How can a binder cover a patch of nonpolar side chains while satisfying the polar and charged groups around it? This site on a ParB/Sulfiredoxin domain-containing protein from Enterobacterales poses that problem. Leucines, prolines and a phenylalanine share its helices, strands and loops with lysines, arginines and a glutamate, which are costly to take out of water without a partner.

Target sequence: MFESMTYHIALTPVQFLLPSENVDMSNVECLMEDICRCGCWTTPVPIEKETGIIMDGNHRLRAATELGLKHIPCALLDYDDPRVSVYHWRTGQPFCKNLIMQTIVTEKSLFPYKTTRHLFLPALPSVSVVLDELMR

Starting nanobody: DVQLVESGGGLVQAGGSLRLSCAASGFTVSDADMYWGRQAPGKGREWVSDIDADDGSTYYASSVKGRFTISRDNAKNTLYLQMNNLKPEDTALYYCVKGQDDPVRLGPVWGQGTQVTVSS

Predicted complex (target, then binder):
Amino acid sequence: MFESMTYHIALTPVQFLLPSENVDMSNVECLMEDICRCGCWTTPVPIEKETGIIMDGNHRLRAATELGLKHIPCALLDYDDPRVSVYHWRTGQPFCKNLIMQTIVTEKSLFPYKTTRHLFLPALPSVSVVLDELMR
Amino acid sequence: DVQLVESGGGLVQAGGSLRLSCAASGFTVSDADMYWGRQAPGKGREWVSDIDADDGSTYYASSVKGRFTISRDNAKNTLYLQMNNLKPEDTALYYCVKGQDDPVRLGPVWGQGTQVTVSS
Repeated sequence: MFESMTYHIALTPVQFLLPSENVDMSNVECLMEDICRCGCWTTPVPIEKETGIIMDGNHRLRAATELGLKHIPCALLDYDDPRVSVYHWRTGQPFCKNLIMQTIVTEKSLFPYKTTRHLFLPALPSVSVVLDELMR
Repeated sequence: DVQLVESGGGLVQAGGSLRLSCAASGFTVSDADMYWGRQAPGKGREWVSDIDADDGSTYYASSVKGRFTISRDNAKNTLYLQMNNLKPEDTALYYCVKGQDDPVRLGPVWGQGTQVTVSS
């Protein structure tokens, strides 16, 4: 089998991840119920690989924490990757990637919910990881 | 105050072995999820291995599985990483990392690191 993956997917400890936006706890609770109903994790979380910054999936990170998961599937990327584009959520204008790094790493702050929208071309792949494997 | 002090790094030829130690203070090592991370020159931080506080289950990154073994000695409050069959790509600064109870709200605690250099 030759390796044809567009993105590098790896199980990543939750402790190595940095949240980037505040979350809505009602949405987190709904997501937790959906994950438990499915019994598996299907959507990898794209992260900045050198820092652990969550590009997209802050609600998934919070749900994983609340469920006691130790690892989750992540797509390992950097912001210089041409496959990653970032926009302001509400206006659609390009978002400054350096501001993300400054805010999360330097200032150790979070953006308000629905601040950034990350787009991935090609789309991130689906995965299927049984929840029991993620709790260890 | 939590402190993590790594030791045991050094220069070793490919195929050789090293054992890293992490002396922990300010907490009981068996009460926390504990990790080894590393950062190779010009690369980002990479998770290497972890040991679960509750049941002692161990996990390994695919690049080190079968060659590295994480363990702890609760009497000495020390975490270990036994590294066998070392390869040049294992060259990195190795960090001991303590997990937090609420990792979303609190970042993990990192040590200062110990350098491992593997020559061909």

Residues are numbered sequentially along each chain, without an antibody numbering scheme. All structures and binding effects here are computed, so experiments might show something different. Each design makes one substitution in the parent sequence, meaning the best variant so far.

Problem: What does Pro108Ala, in the nanobody's CDR3, do to the starting sequence?

Solution: Predicted affinity decreases. Alanine frees a backbone that proline restrains, but neither version can be placed reliably on the target, so no contact explains the result. The parent sequence is unchanged.

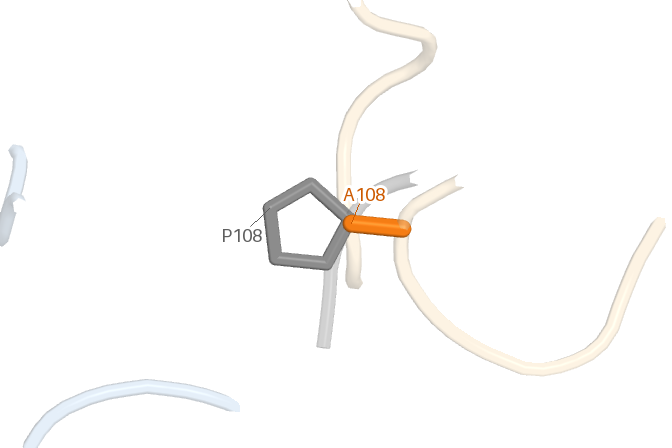
Pro108Ala, with the old binder laid onto the new pose, the old side chain gray and the new one orange; target residues, blue in close-ups, are too distant to appear. Dashes in these pictures mark polar contacts in a single prediction; some don't hold up in repeat predictions, and the text doesn't count them.

Problem: How does Gln100Val, also in CDR3, compare with the parent sequence?

Solution: Its predicted affinity is higher. The nanobody now has a well-defined placement, with the backbone of Val100 hydrogen-bonded to target Gln15. Since this bond uses the main chain, valine may help indirectly, its branched side chain favoring a suitable loop shape. Val100 is carried forward.

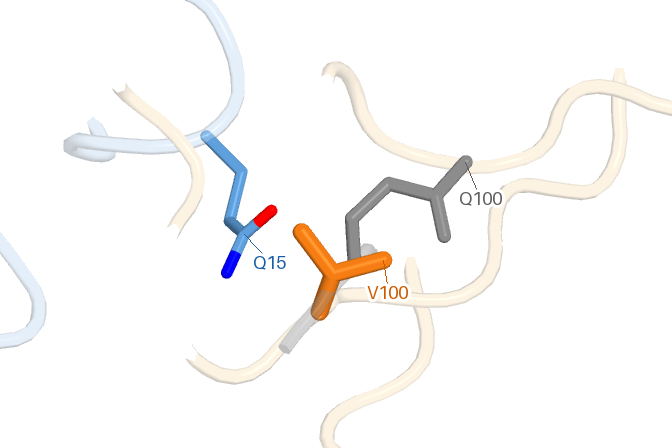
Gln100Val beside target Gln15.

Problem: With Val100 in place, what is the effect of Pro108Ala?

Solution: Predicted affinity decreases sharply. Binder Pro108 rests against Gln15 in a target helix, whereas the alanine design has no dependable binding geometry. In this background, the ring may supply useful contact or stiffness. Proline stays.

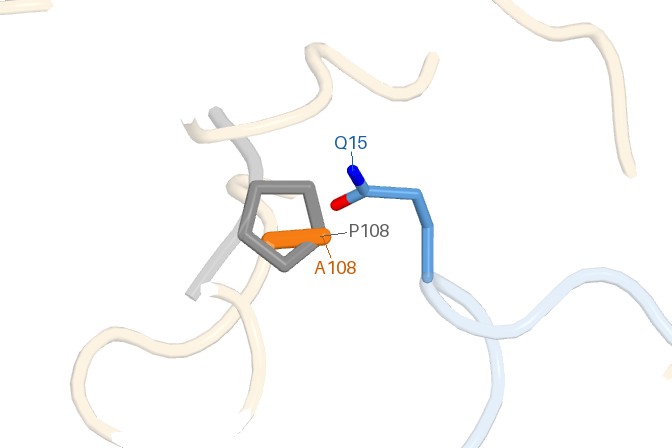
Pro108Ala beside target Gln15.

Problem: What happens when Tyr35Arg puts a positive charge in CDR1?

Solution: Predicted affinity is far lower. Binder Tyr35 lies against target Pro13, Gln15 and Phe16, and with arginine no convincing complex emerges. A flexible, charged side chain is probably a poor replacement for an aromatic ring on this largely nonpolar surface. The parent sequence keeps tyrosine.

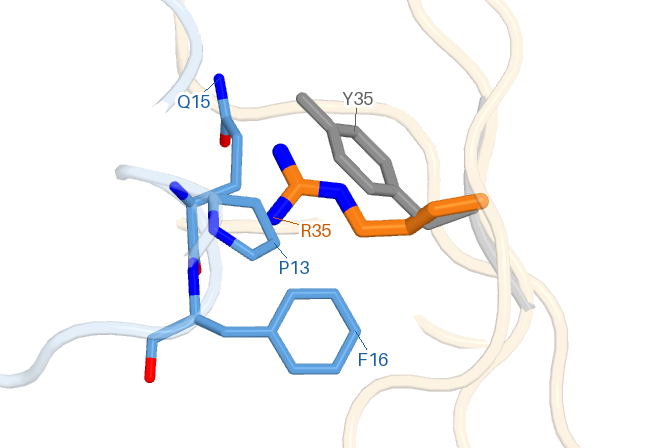
Tyr35Arg laid onto the parent's pose, with target Pro13, Gln15 and Phe16.

Problem: How does the design fare with Val104Asp in CDR3?

Solution: There is a large decrease in predicted affinity. Binder Val104 touches target Leu61, Arg62 and Thr65 along a helix, while the aspartate design cannot be positioned with confidence. Arg62 might look like a charge partner, but the cost of stripping water from a carboxylate plausibly outweighs any attraction. Valine is retained.

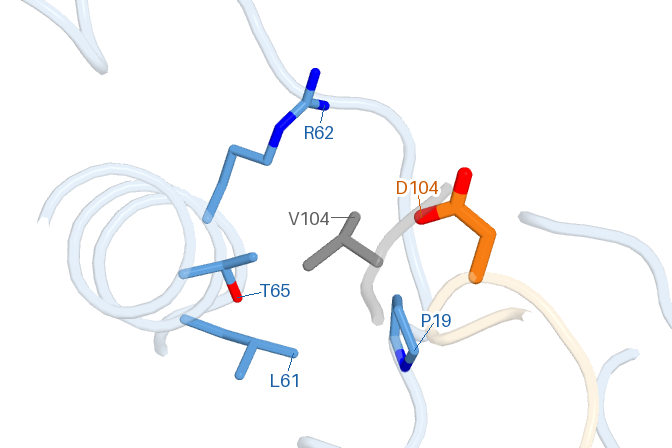
Val104Asp among target Pro19, Leu61, Arg62 and Thr65.

Problem: What follows from Asp50Gln, which exchanges a CDR2 acid for an amide?

Solution: Predicted affinity is much lower. Binder Asp50 forms a hydrogen bond with His71 on a target strand; with glutamine, the whole placement becomes uncertain. Glutamine can also form hydrogen bonds, so aspartate's charge or shorter reach seems to matter. The substitution is dropped.

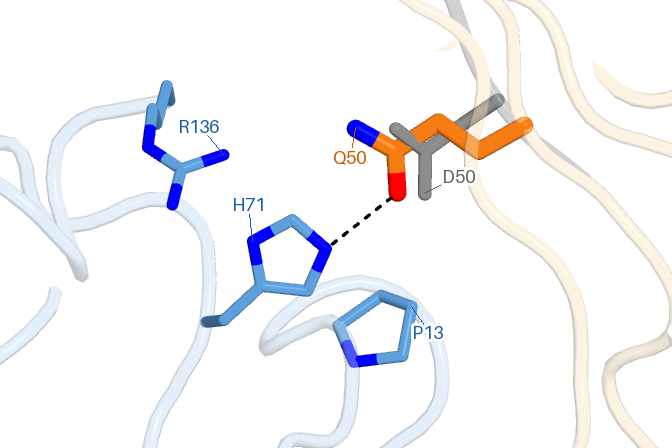
Asp50Gln with target Pro13, His71 and Arg136.

Problem: What does Pro108His do by bringing a different kind of ring to CDR3?

Solution: It decreases predicted affinity greatly. The parent's proline meets target Gln15, but the histidine design has no reliable interface. Histidine is larger, more polar and less restraining to the backbone, and any of these differences could be responsible. The parent sequence stands.

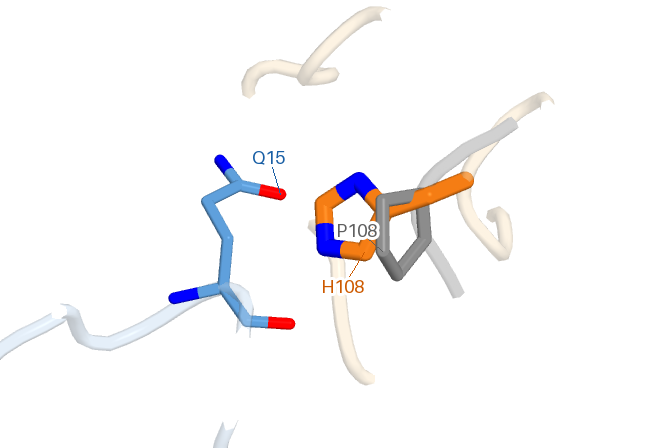
Pro108His laid onto the parent's pose, near target Gln15.

Problem: How does Tyr59Gln, in CDR2, change the prediction?

Solution: Predicted affinity increases greatly. Binder Tyr59 contacts target His71 and Arg136, while glutamine in this design touches only His71. The contacts alone do not explain the gain, though a slimmer, flexible side chain may fit more easily beside the histidine. Gln59 joins Val100 in the parent sequence.

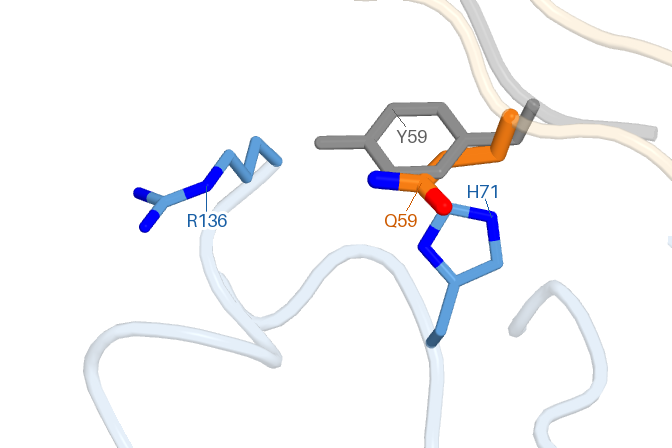
Tyr59Gln with target His71 and Arg136.

Problem: What does Pro108Ala do in a parent sequence carrying both Gln59 and Val100?

Solution: Here predicted affinity is far higher. Alanine touches target Gln15 as proline does, but the nanobody shifts on the target. In its framework, the Gly42 backbone gains a hydrogen bond to target Lys49, Arg45 moves its main-chain pairing from target Glu50 to Lys49, and Trp47 reaches target Leu11. Packing is lost between binder Asp33 and target Lys70, and between binder Pro103 and target Gln15.

Only position 59 distinguishes this design from the alanine variant that carries Val100 and Tyr59, so the effect at 108 depends on a residue in another loop. Perhaps removing proline permits a shift that pays off only with Gln59. Ala108 is carried forward.

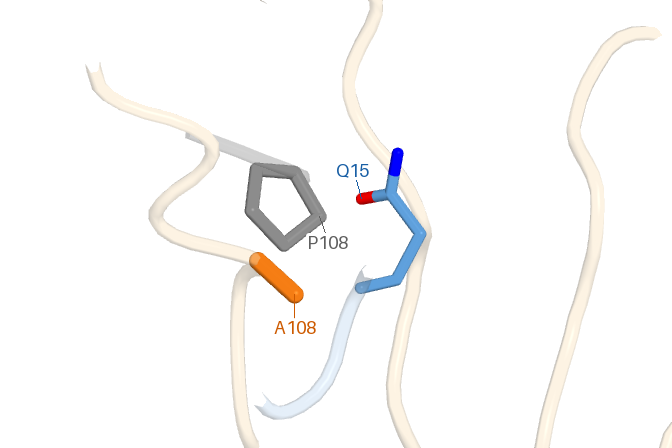
Pro108Ala and the neighboring target residue Gln15.

Problem: In this shifted arrangement, how does Tyr35Arg fare in CDR1?

Solution: Once again, predicted affinity decreases steeply. Tyrosine still covers target Pro13, Gln15 and Phe16, and arginine again leaves the complex poorly defined. This preference holds in both backgrounds, and Tyr35 remains.

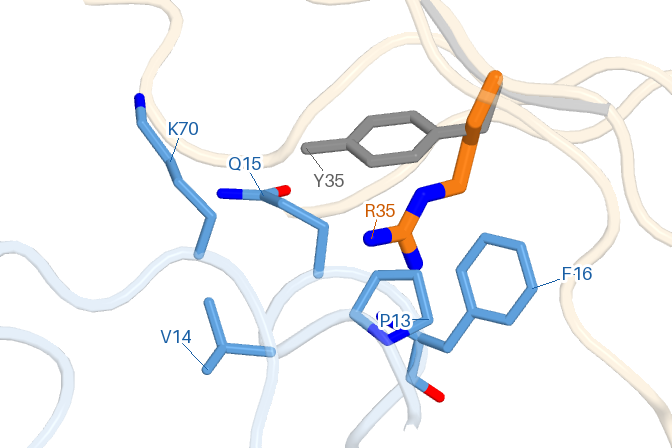
Tyr35Arg laid onto the parent's pose, with target Pro13, Val14, Gln15, Phe16 and Lys70.

Problem: What is the effect of adding an acid to CDR3 with Val100Glu?

Solution: Predicted affinity is much lower. The backbone hydrogen bond to target Gln15 survives, and binder Pro103 gains contact with target Thr65, but binder Gln59 loses touch with target His71. These changes do not clearly account for so large a decrease. Both glutamine and glutamate fare worse than valine here, suggesting that a compact, nonpolar side chain suits the loop. Valine stays.

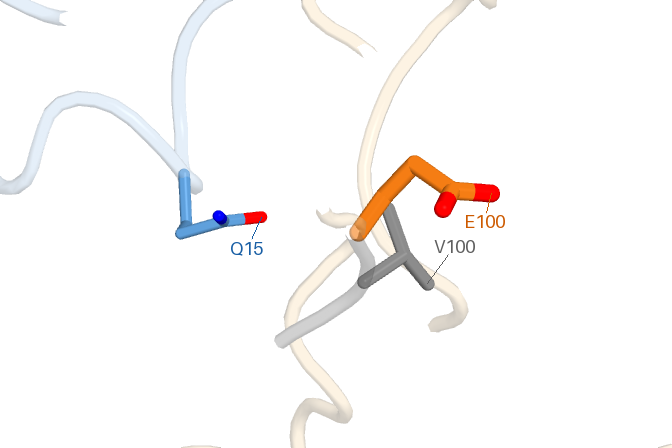
Val100Glu beside target Gln15.

Problem: What happens when Val104Ile enlarges a CDR3 side chain by one carbon?

Solution: Predicted affinity is about the same. Valine now leans on target Arg62, whereas isoleucine meets target Leu61, and binder Gln39 gains a hydrogen bond to target Glu50. The helix appears to accommodate either branched, nonpolar residue. With no clear advantage to isoleucine, the parent sequence keeps valine.

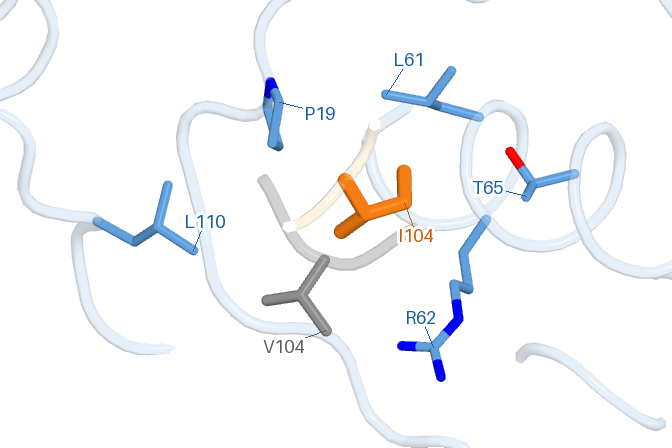
Val104Ile among target Pro19, Leu61, Arg62, Thr65 and Leu110.

Problem: How does Asp50Leu, a nonpolar substitution in CDR2, compare with the parent sequence?

Solution: This design has far lower predicted affinity. Leucine resembles aspartate in shape, but its side chain cannot make the hydrogen bond to target His71, and no trustworthy placement is found. Together with the glutamine result, this points to a preference for a short, acidic partner. Asp50 is kept.

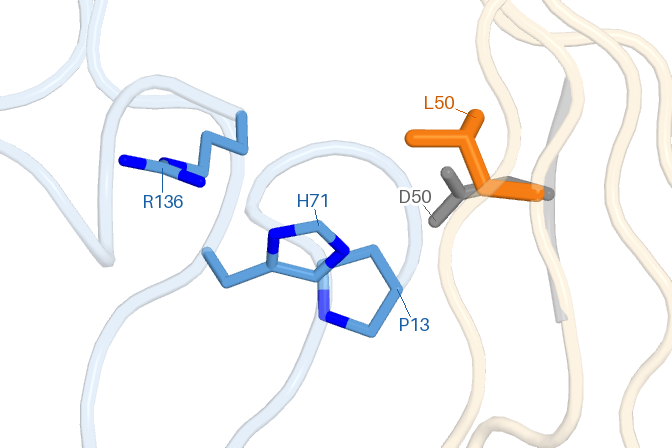
Asp50Leu laid onto the parent's pose, with target Pro13, His71 and Arg136.

Problem: What comes of Tyr35Trp, which trades one aromatic residue for another in CDR1?

Solution: Predicted affinity decreases by a wide margin. Tyrosine's fit against target Pro13, Gln15 and Phe16 gives way to an uncertain complex. Since neither arginine nor tryptophan stands in for it, tyrosine's particular size and shape, or its hydroxyl, probably matter beyond aromatic character. The parent sequence is unchanged.

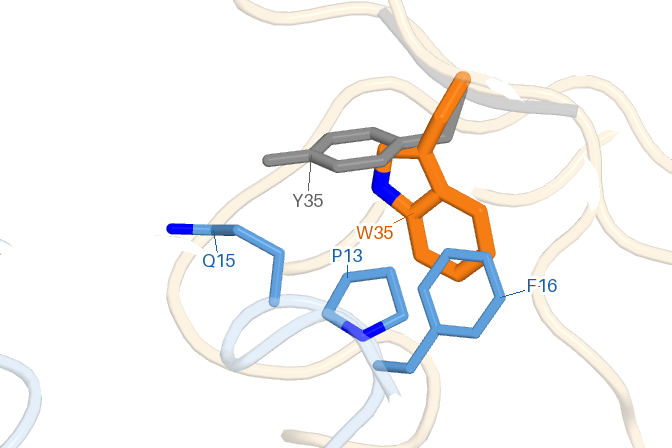
Tyr35Trp laid onto the parent's pose, with target Pro13, Gln15 and Phe16.

Problem: What does Asp33Gln do in CDR1?

Solution: It leaves predicted affinity far lower. In the parent sequence, Asp33 forms a salt bridge with Lys70 in a target loop. Neutral glutamine cannot supply that charge pairing, which may be why this design lacks a well-defined interface. Aspartate is retained.

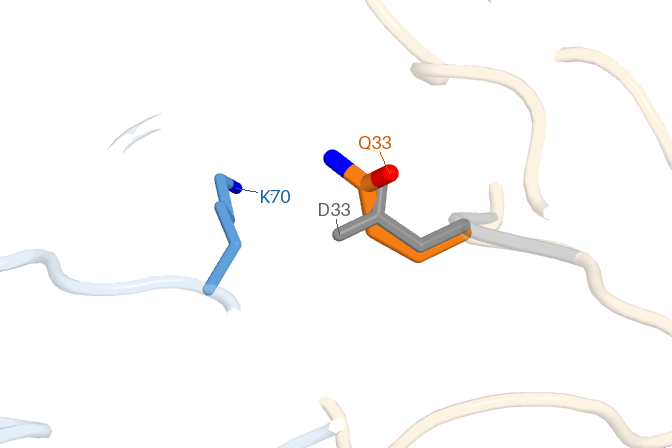
Asp33Gln laid onto the parent's pose, near target Lys70.

The best design overall combines Tyr59Gln, Gln100Val and Pro108Ala. Its predicted affinity is far higher than that of the starting nanobody, and its interface is modelled with confidence.

Final sequence: DVQLVESGGGLVQAGGSLRLSCAASGFTVSDADMYWGRQAPGKGREWVSDIDADDGSTQYASSVKGRFTISRDNAKNTLYLQMNNLKPEDTALYYCVKGVDDPVRLGAVWGQGTQVTVSS

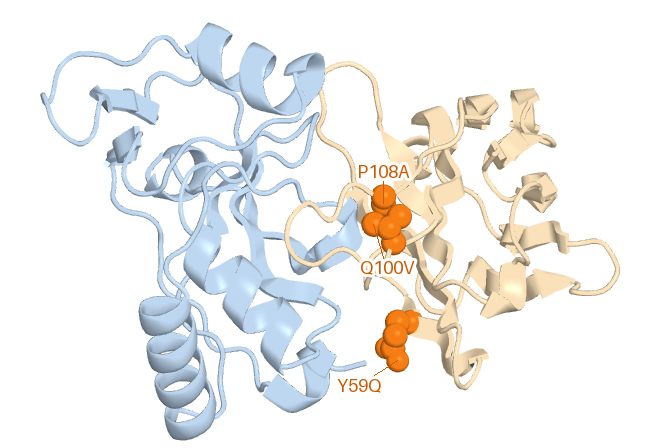
The whole final complex, with the target pale blue, the binder pale orange and the side chains that differ from the start as orange spheres.

What, then, does this target want from a binder? The predictions favor an aromatic and nonpolar center, with binder Tyr35, Trp47, Val97 and Trp110 gathered around target Phe16. Nearby, binder Leu106 meets target Pro19 and Leu61, and valine or isoleucine at 104 lies against the helix. Polar partners complete the interface: binder Asp33 and Asp52 pair with target Lys70, Asp50 hydrogen-bonds to target His71, and framework Gly42 and Arg45 hold the target loop at Lys49 and Glu50. Of these binder positions, only 33, 35, 50 and 104 are tested by substitution; the other roles rest on the modelled structure.

The predictions also favor glutamine at binder position 59, which touches target His71 and Arg136 in the final complex, and valine at 100, whose backbone bonds to target Gln15. Alanine at 108 is favored only once Gln59 accompanies Val100, so a substitution rejected in one background can deserve another look in the next. They argue against arginine or tryptophan at 35, acids at 100 or 104, neutral replacements for Asp33 or Asp50, and, in the one background examined, histidine at 108.